The target was NrdH-redoxin from Thalassomonas.

Target sequence: MNKSLVNSSLYLTAIALITLWSYNAQADERIHARGTYGNYSSFGVTDDLPVVVYTASWCDACTELMAFLQQQKVAFKAVDIGKDPAAARLLKAKHLRSLPVIIIKNTLLQGFSKSTVTRKLRELKPGKL

Starting minibinder sequence: NSEEQDERDNRELVRRILRFLRRYRGGELPRALVRRAYALIDVLLIARSAKEIRRIVREFFRDNGFEDAWDEFRDELERFLEERARRQ

This is the structural model for those sequences.
Amino acid sequence: MNKSLVNSSLYLTAIALITLWSYNAQADERIHARGTYGNYSSFGVTDDLPVVVYTASWCDACTELMAFLQQQKVAFKAVDIGKDPAAARLLKAKHLRSLPVIIIKNTLLQGFSKSTVTRKLRELKPGKL
Amino acid sequence: NSEEQDERDNRELVRRILRFLRRYRGGELPRALVRRAYALIDVLLIARSAKEIRRIVREFFRDNGFEDAWDEFRDELERFLEERARRQ
């Protein structure tokens, strides 16, 4: 039996599992800080409407975000969690406790940073924003 | 964890809202109203301040036809917020 080949395979498998677990842990942190890559169709993103924002009437940053998107001529769907119980349940299920929650195609952001949103919008439509 | 404690606190607030509304109305509440009150548990998890909590609860009273009862319940809401703040 070739012990060198078996040991190498187990080592590579362990590295892959450790790498995958580390990547998943970093993805969780990035959801709260800068954004997370993923499939966000369950949040209402479509090819025709790639920008969806989760808002509430009490959220001043949400008002600022929507004004910014309108100023930038970006089409978006706004979901008010105070009027949509399913939206509030979705955010709870994903442990998203900070508003706004901003989806730009395959990126989810928590909180409004003008610079971050601008960069992600530019990636969506390079040269036109 | 702190999210579970927050959910328990929000459930207690909703129980107080429903108890108050039963007294204020003098009877049974419609099932739809009770369901809408329990939906506040999740919404309140996203509130970051006492100011936001007051606004959420006042909007609930207004949207369900109890704006005239808001001033009376507001005193009970302030007691709840004080109790919660002392535990934290």

All structures and binding effects described here were computed, and only experiments could confirm them.

The first variant changed the binder's isoleucine 46 to methionine, and with this edit applied, binding was predicted to strengthen. Ile46, in the binder's second helix, had packed against the target's Ile81, Leu91, Arg97 and Leu99, a largely hydrophobic patch. Met46 kept these partners and also reached the target's Leu96, while elsewhere the binder's Arg55 gained a salt bridge to the target's Asp60. Isoleucine branches right beside the backbone, so the unbranched, flexible methionine may have settled into the patch more easily. This variant became the working design.

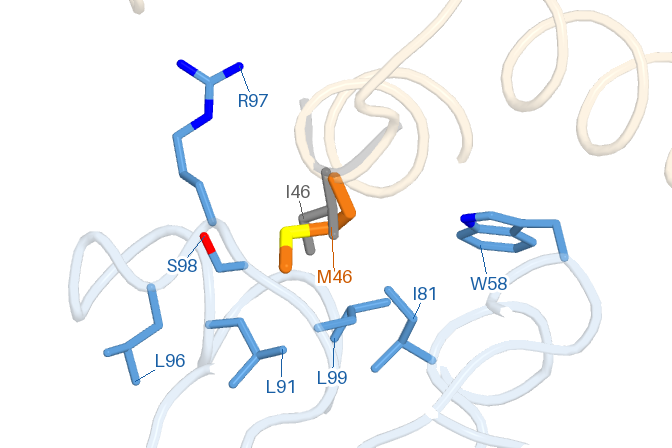
Binder isoleucine 46 (gray) to methionine (orange), with the target's residues in blue, including Ile81, Leu91, Leu96, Arg97 and Leu99. Only one of the repeated predictions is pictured each time, with dashes for its possible hydrogen bonds; the text follows the consensus of the predictions, so the two can differ.

Per the model, changing the binder's aspartate 42 to glycine probably lowered affinity a great deal. Asp42, also in the second helix, had rested against the target's Ala88 and formed a salt bridge with its Lys92. With glycine, the binder could no longer be placed on the target with confidence, so no new contacts could be described. Glycine offers neither charge nor a side chain to pack, and it tends to destabilize helices; any of these could have contributed. Asp42 was retained.

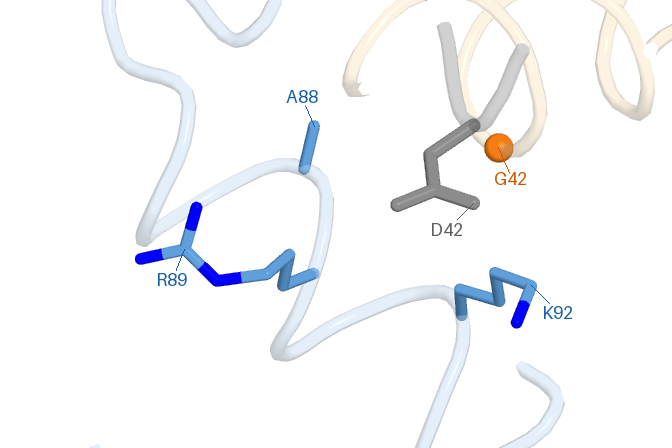
Binder aspartate 42 to glycine, beside the target's Ala88, Arg89 and Lys92.

When the binder's glutamate 59 was changed to threonine, predicted binding went down sharply. From the third helix, Glu59 had made a hydrogen bond to Ser57 in a target loop, whereas Thr59 only grazed that serine. Threonine can form hydrogen bonds, but its hydroxyl lies close to the backbone and probably could not span the gap as the longer glutamate did. The edit was discarded.

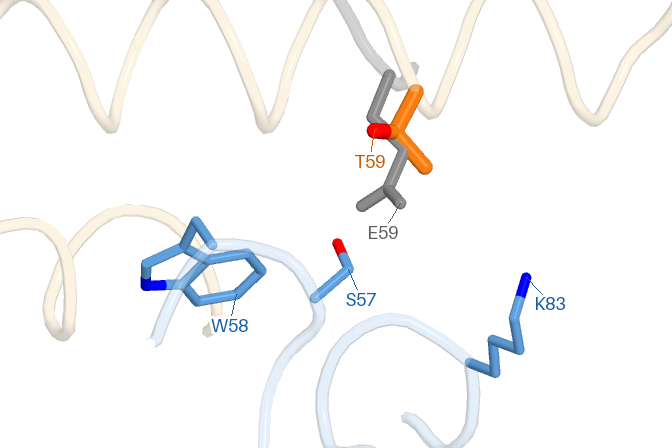
Binder glutamate 59 to threonine, with the target's Ser57, Trp58 and Lys83.

With the binder's methionine 46 changed to leucine, binding was expected to persist about unchanged. Leu46 still packed against the target's Ile81, Leu91, Arg97 and Leu99, but touched Trp58 in place of Leu96. The binder's Val43 also came into contact with the target's Ile81. The patch thus seemed to accept either hydrophobic side chain, and reaching Leu96 was apparently not essential. What leucine and methionine share, and isoleucine lacks, is an unbranched first side-chain carbon. With no clear gain, the working design kept Met46.

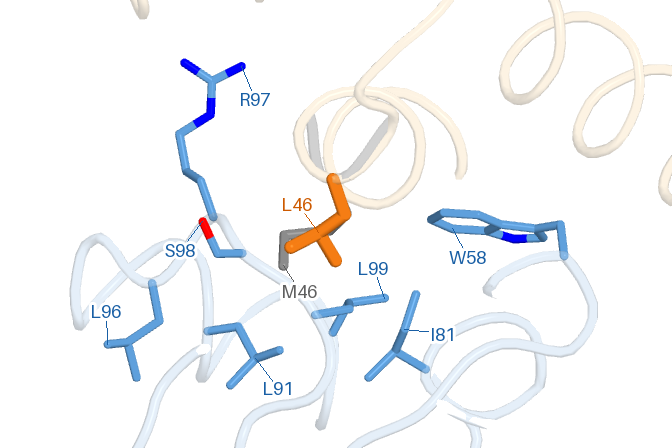
Binder methionine 46 to leucine, among the target's Trp58, Ile81, Leu91, Leu96, Arg97 and Leu99.

According to the model, editing the binder's arginine 55 to lysine probably made little difference to affinity. Arg55, in the third helix, had lain against the target's Trp58, hydrogen-bonded to that residue's backbone and formed the salt bridge with Asp60. Lys55 kept only the packing. This suggested that a long side chain resting on the tryptophan ring mattered more here than the polar contacts, which must compete with water. Arg55 stayed in place.

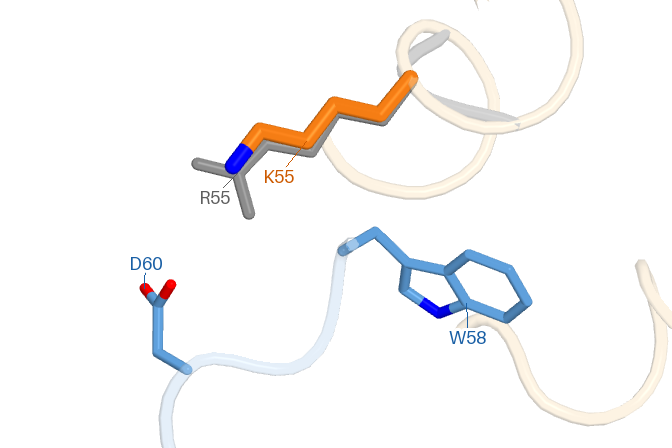
Binder arginine 55 to lysine, next to the target's Trp58 and Asp60.

If the binder's glutamate 59 was changed to serine, computed binding fell steeply. The hydrogen bond to the target's Ser57 gave way to a marginal contact, and the binder's Glu52 no longer packed on the target's Trp58. Serine lacks threonine's branch yet fared similarly, so the likelier problem was what both had given up: the reach and negative charge of glutamate. These variants could not separate the two properties. Glu59 was kept.

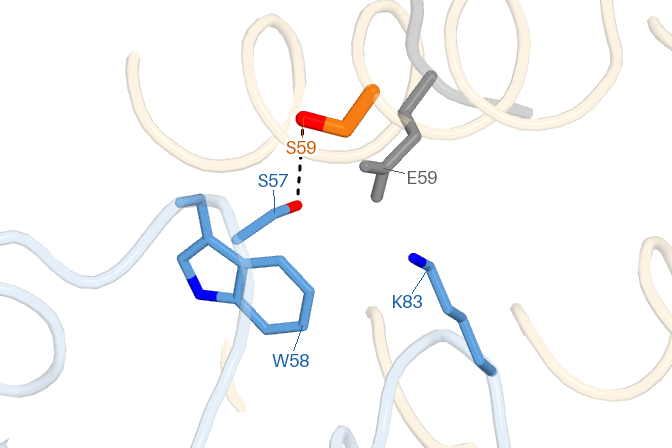
Binder glutamate 59 to serine, with the target's Ser57, Trp58 and Lys83.

Once the binder's arginine 48 was changed to glutamine, the interaction was predicted to strengthen. This position lies in the loop between the second and third helices. Arg48 had hydrogen-bonded to the target's Ser98 in the starting design, but had no stable partner in the working design. Gln48 formed a hydrogen bond to the backbone of the target's Arg97. A neutral amide suits an exposed peptide group, and removing a positive charge near Arg97 may also have eased repulsion. The edit was carried into the working design.

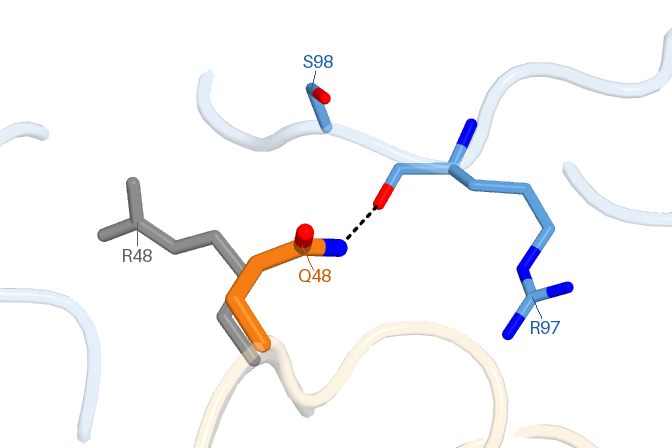
Binder arginine 48 to glutamine, beside the target's Arg97 and Ser98.

In the model, changing the binder's glutamate 52 to glutamine left affinity much as it was. Glu52, in the third helix, had packed against the target's Trp58, and Gln52 did the same. The two side chains are nearly identical in size and shape, so the contact appeared to depend on their bulk and little on charge. The working design retained Glu52.

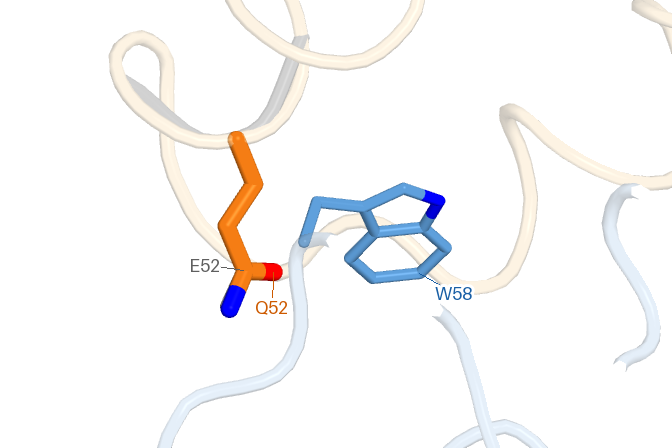
Binder glutamate 52 to glutamine, against the target's Trp58.

When the binder's leucine 45 was changed to glutamate, predicted binding dropped by a wide margin. Leu45, in the second helix, had packed against the target's Lys92 and Arg97 and made a backbone hydrogen bond to Arg97. Glu45 kept that bond and the Lys92 packing, and even added a salt bridge to Lys92, but it stopped packing on Arg97. The binder's Glu3 also lost its hydrogen bond to the target's His95, and Met46 lost touch with the target's Leu96.

Lysine and arginine have nonpolar stems beneath their charged tips, and leucine was suited to covering them. A carboxylate in its place may have paid more for shedding water than the salt bridge returned, particularly with the binder's Asp42 already paired with Lys92. The edit was dropped.

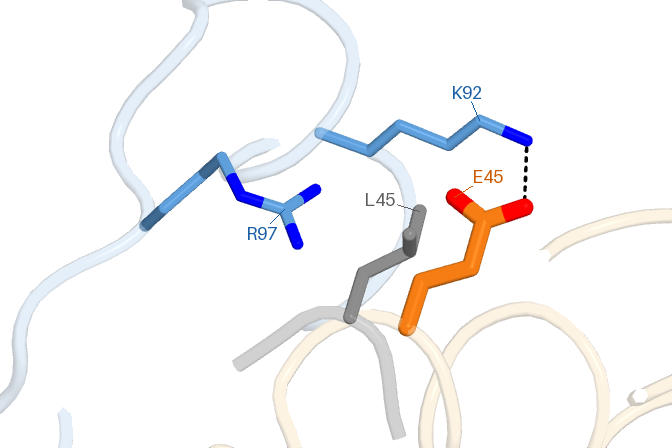
Binder leucine 45 to glutamate, near the target's Lys92 and Arg97.

With the binder's alanine 39 changed to asparagine, binding was expected to tighten. Ala39, in the second helix, had made no lasting contact with the target, while Asn39 packed against Pro85 in a target helix. The larger side chain probably extended the interface, with an amide that could remain comfortable in water. The gain came even though the binder's Met46 lost its contact with the target's Leu96. Asn39 joined the working design.

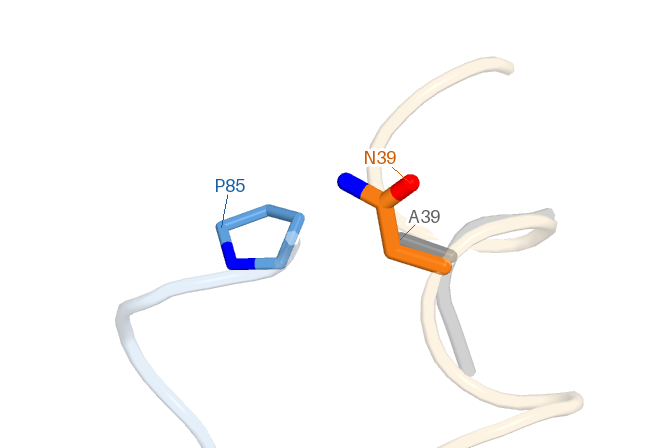
Binder alanine 39 to asparagine, next to the target's Pro85.

The edit of the binder's glutamate 52 to glutamine was then repeated with Asn39 present and, per the model, probably did not alter affinity much. Either residue packed on the target's Trp58. Elsewhere, the binder's Leu45 regained packing on the target's Arg97, and Met46 on Leu96, without an evident benefit. Such contacts could apparently come and go with small shifts in the modelled pose. Glu52 again remained.

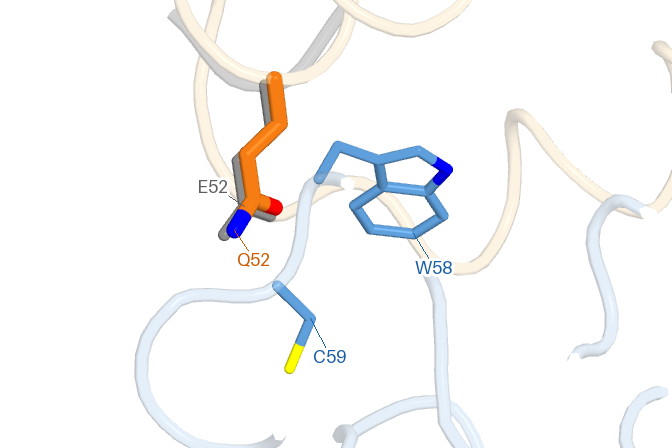
Binder glutamate 52 to glutamine, with the target's Trp58 and Cys59.

If the binder's methionine 46 was changed to tyrosine, computed binding went down. Met46 had been packing against the target's Trp58, Ile81, Leu91, Arg97 and Leu99. Tyr46 exchanged the Trp58 packing for a backbone hydrogen bond to that residue, kept the rest and reached Leu96. It also hydrogen-bonded to the backbone of the target's Lys92 and Leu96, and the binder's Asp42 gained packing on Lys92.

However, the binder's Glu3 lost its hydrogen bond to the target's His95, and Gln48 lost its bond to the target's Arg97 backbone. The large, rigid ring may have fitted only by nudging the rest of the binder out of position, a reminder that a well-connected residue need not improve the whole interface. Met46 was kept.

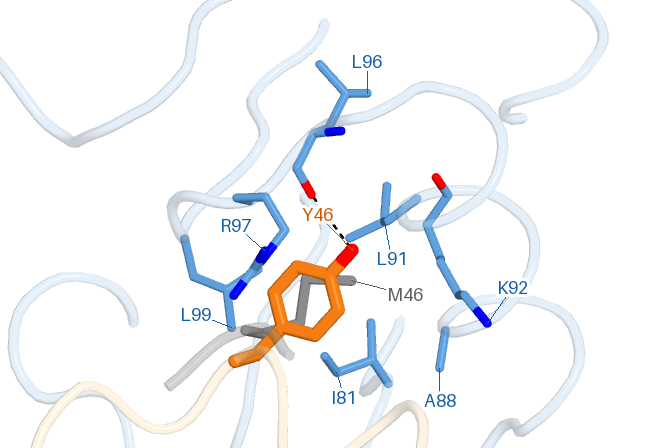
Binder tyrosine in place of methionine 46, among the target's Ile81, Leu91, Lys92, Leu96, Arg97 and Leu99.

When the binder's glutamine 48 was changed to isoleucine, the interaction was predicted to weaken greatly. The hydrogen bond to the target's Arg97 backbone disappeared, and Ile48 found no consistent partner. Renewed packing of the binder's Met46 on the target's Leu96 did not compensate. Isoleucine is uncharged like glutamine, so lacking arginine's charge was evidently not enough. The site seemed to call for a polar group, and a branched hydrophobic residue may also have suited the binder's loop poorly. Gln48 stayed.

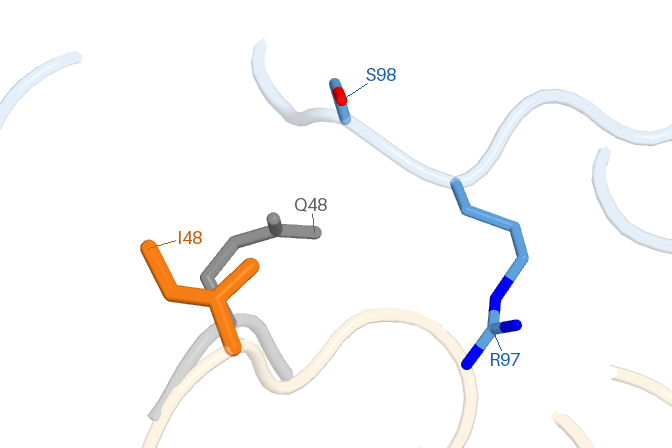
Binder glutamine 48 to isoleucine, beside the target's Arg97 and Ser98.

By the model's estimate, changing the binder's glutamate 3 to methionine probably boosted affinity. Glu3, in the first helix, had hydrogen-bonded to the target's His95. Met3 instead packed against both His95 and Arg97, and far along the chain the binder's Asp63 gained a salt bridge to the target's Lys83. Methionine can lie along a histidine ring and an arginine stem, which may have been worth more than an exposed hydrogen bond, although the distant salt bridge could also have helped. This variant became the working design.

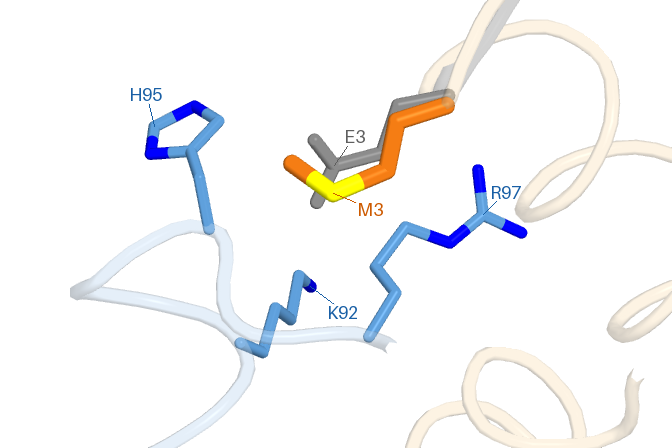
Binder glutamate 3 to methionine, near the target's Lys92, His95 and Arg97.

When the binder's glutamate 52 was changed to glutamine in this new background, predicted binding stayed roughly level. Gln52 took over the packing on the target's Trp58, and the binder's Met46 picked up contacts with the target's Trp58 and Leu96. As before, the charge at this position seemed to matter little, and the edit was not adopted.

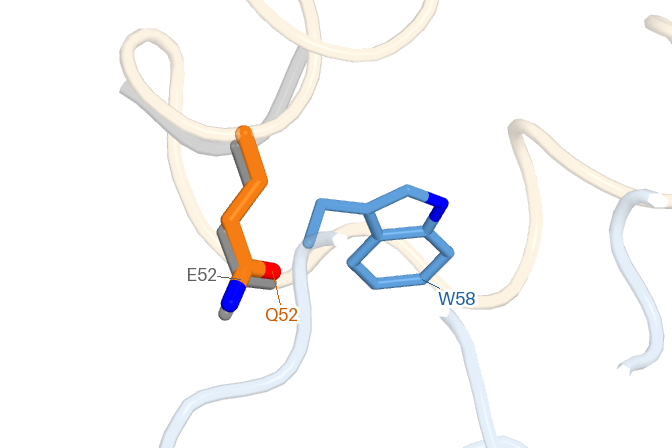
Binder glutamate 52 to glutamine, alongside the target's Trp58.

With the binder's leucine 45 changed to isoleucine, binding was expected to weaken. In the working design, Leu45 had packed on the target's Lys92 and made its backbone hydrogen bond to Arg97. Ile45 preserved the bond but packed on Arg97 instead of Lys92, while the binder's Met46 touched the target's Leu96 again. Isoleucine has the same size and nonpolar character as leucine, so shape was the likely cause. Together with the glutamate variant, this suggested that the site favored both leucine's hydrophobicity and its branching farther from the backbone. Leu45 was retained.

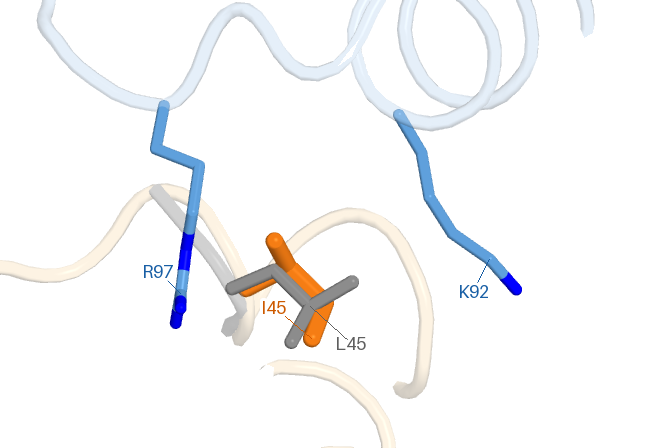
Binder leucine 45 to isoleucine, near the target's Lys92 and Arg97.

The best design overall carried four binder edits: isoleucine 46 to methionine, arginine 48 to glutamine, alanine 39 to asparagine and glutamate 3 to methionine. It was predicted to bind far better than the starting design, and its interface was modelled with confidence.

Final binder sequence: NSMEQDERDNRELVRRILRFLRRYRGGELPRALVRRAYNLIDVLLMAQSAKEIRRIVREFFRDNGFEDAWDEFRDELERFLEERARRQ

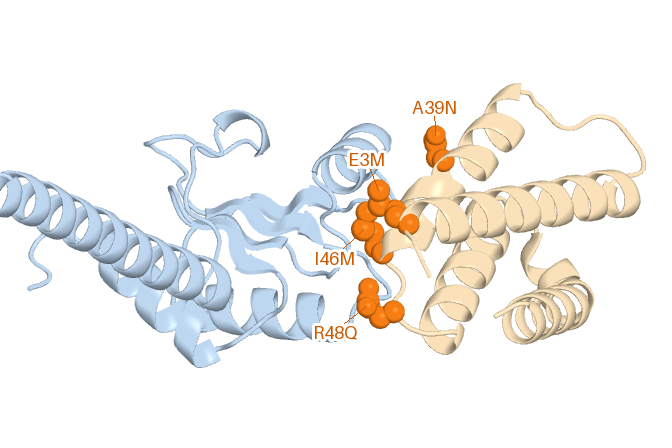
The whole final complex, with the target in pale blue, the binder in pale orange and the side chains that differ from the starting design as orange spheres.

For this target, the predictions favored a hydrophobic center: methionine or leucine at binder position 46 against the target's Ile81, Leu91, Arg97 and Leu99, and leucine at 45 against the target's Lys92. Around it, they favored aspartate at binder position 42 to pair with the target's Lys92, glutamate at 59 to reach its Ser57, and glutamine at 48 to bond with its Arg97 backbone. At the edges, they favored asparagine at binder position 39 on the target's Pro85 and methionine at 3 on its His95 and Arg97. Against the target's Trp58, packing seemed to count most, with glutamate or glutamine serving at binder position 52 and arginine or lysine at 55.

The predictions argued against glycine at binder position 42, short hydroxyl side chains at 59, glutamate at 45, tyrosine at 46, and isoleucine at 45, 46 or 48. Added salt bridges or hydrogen bonds brought no predicted gain when they came at the cost of neighboring contacts.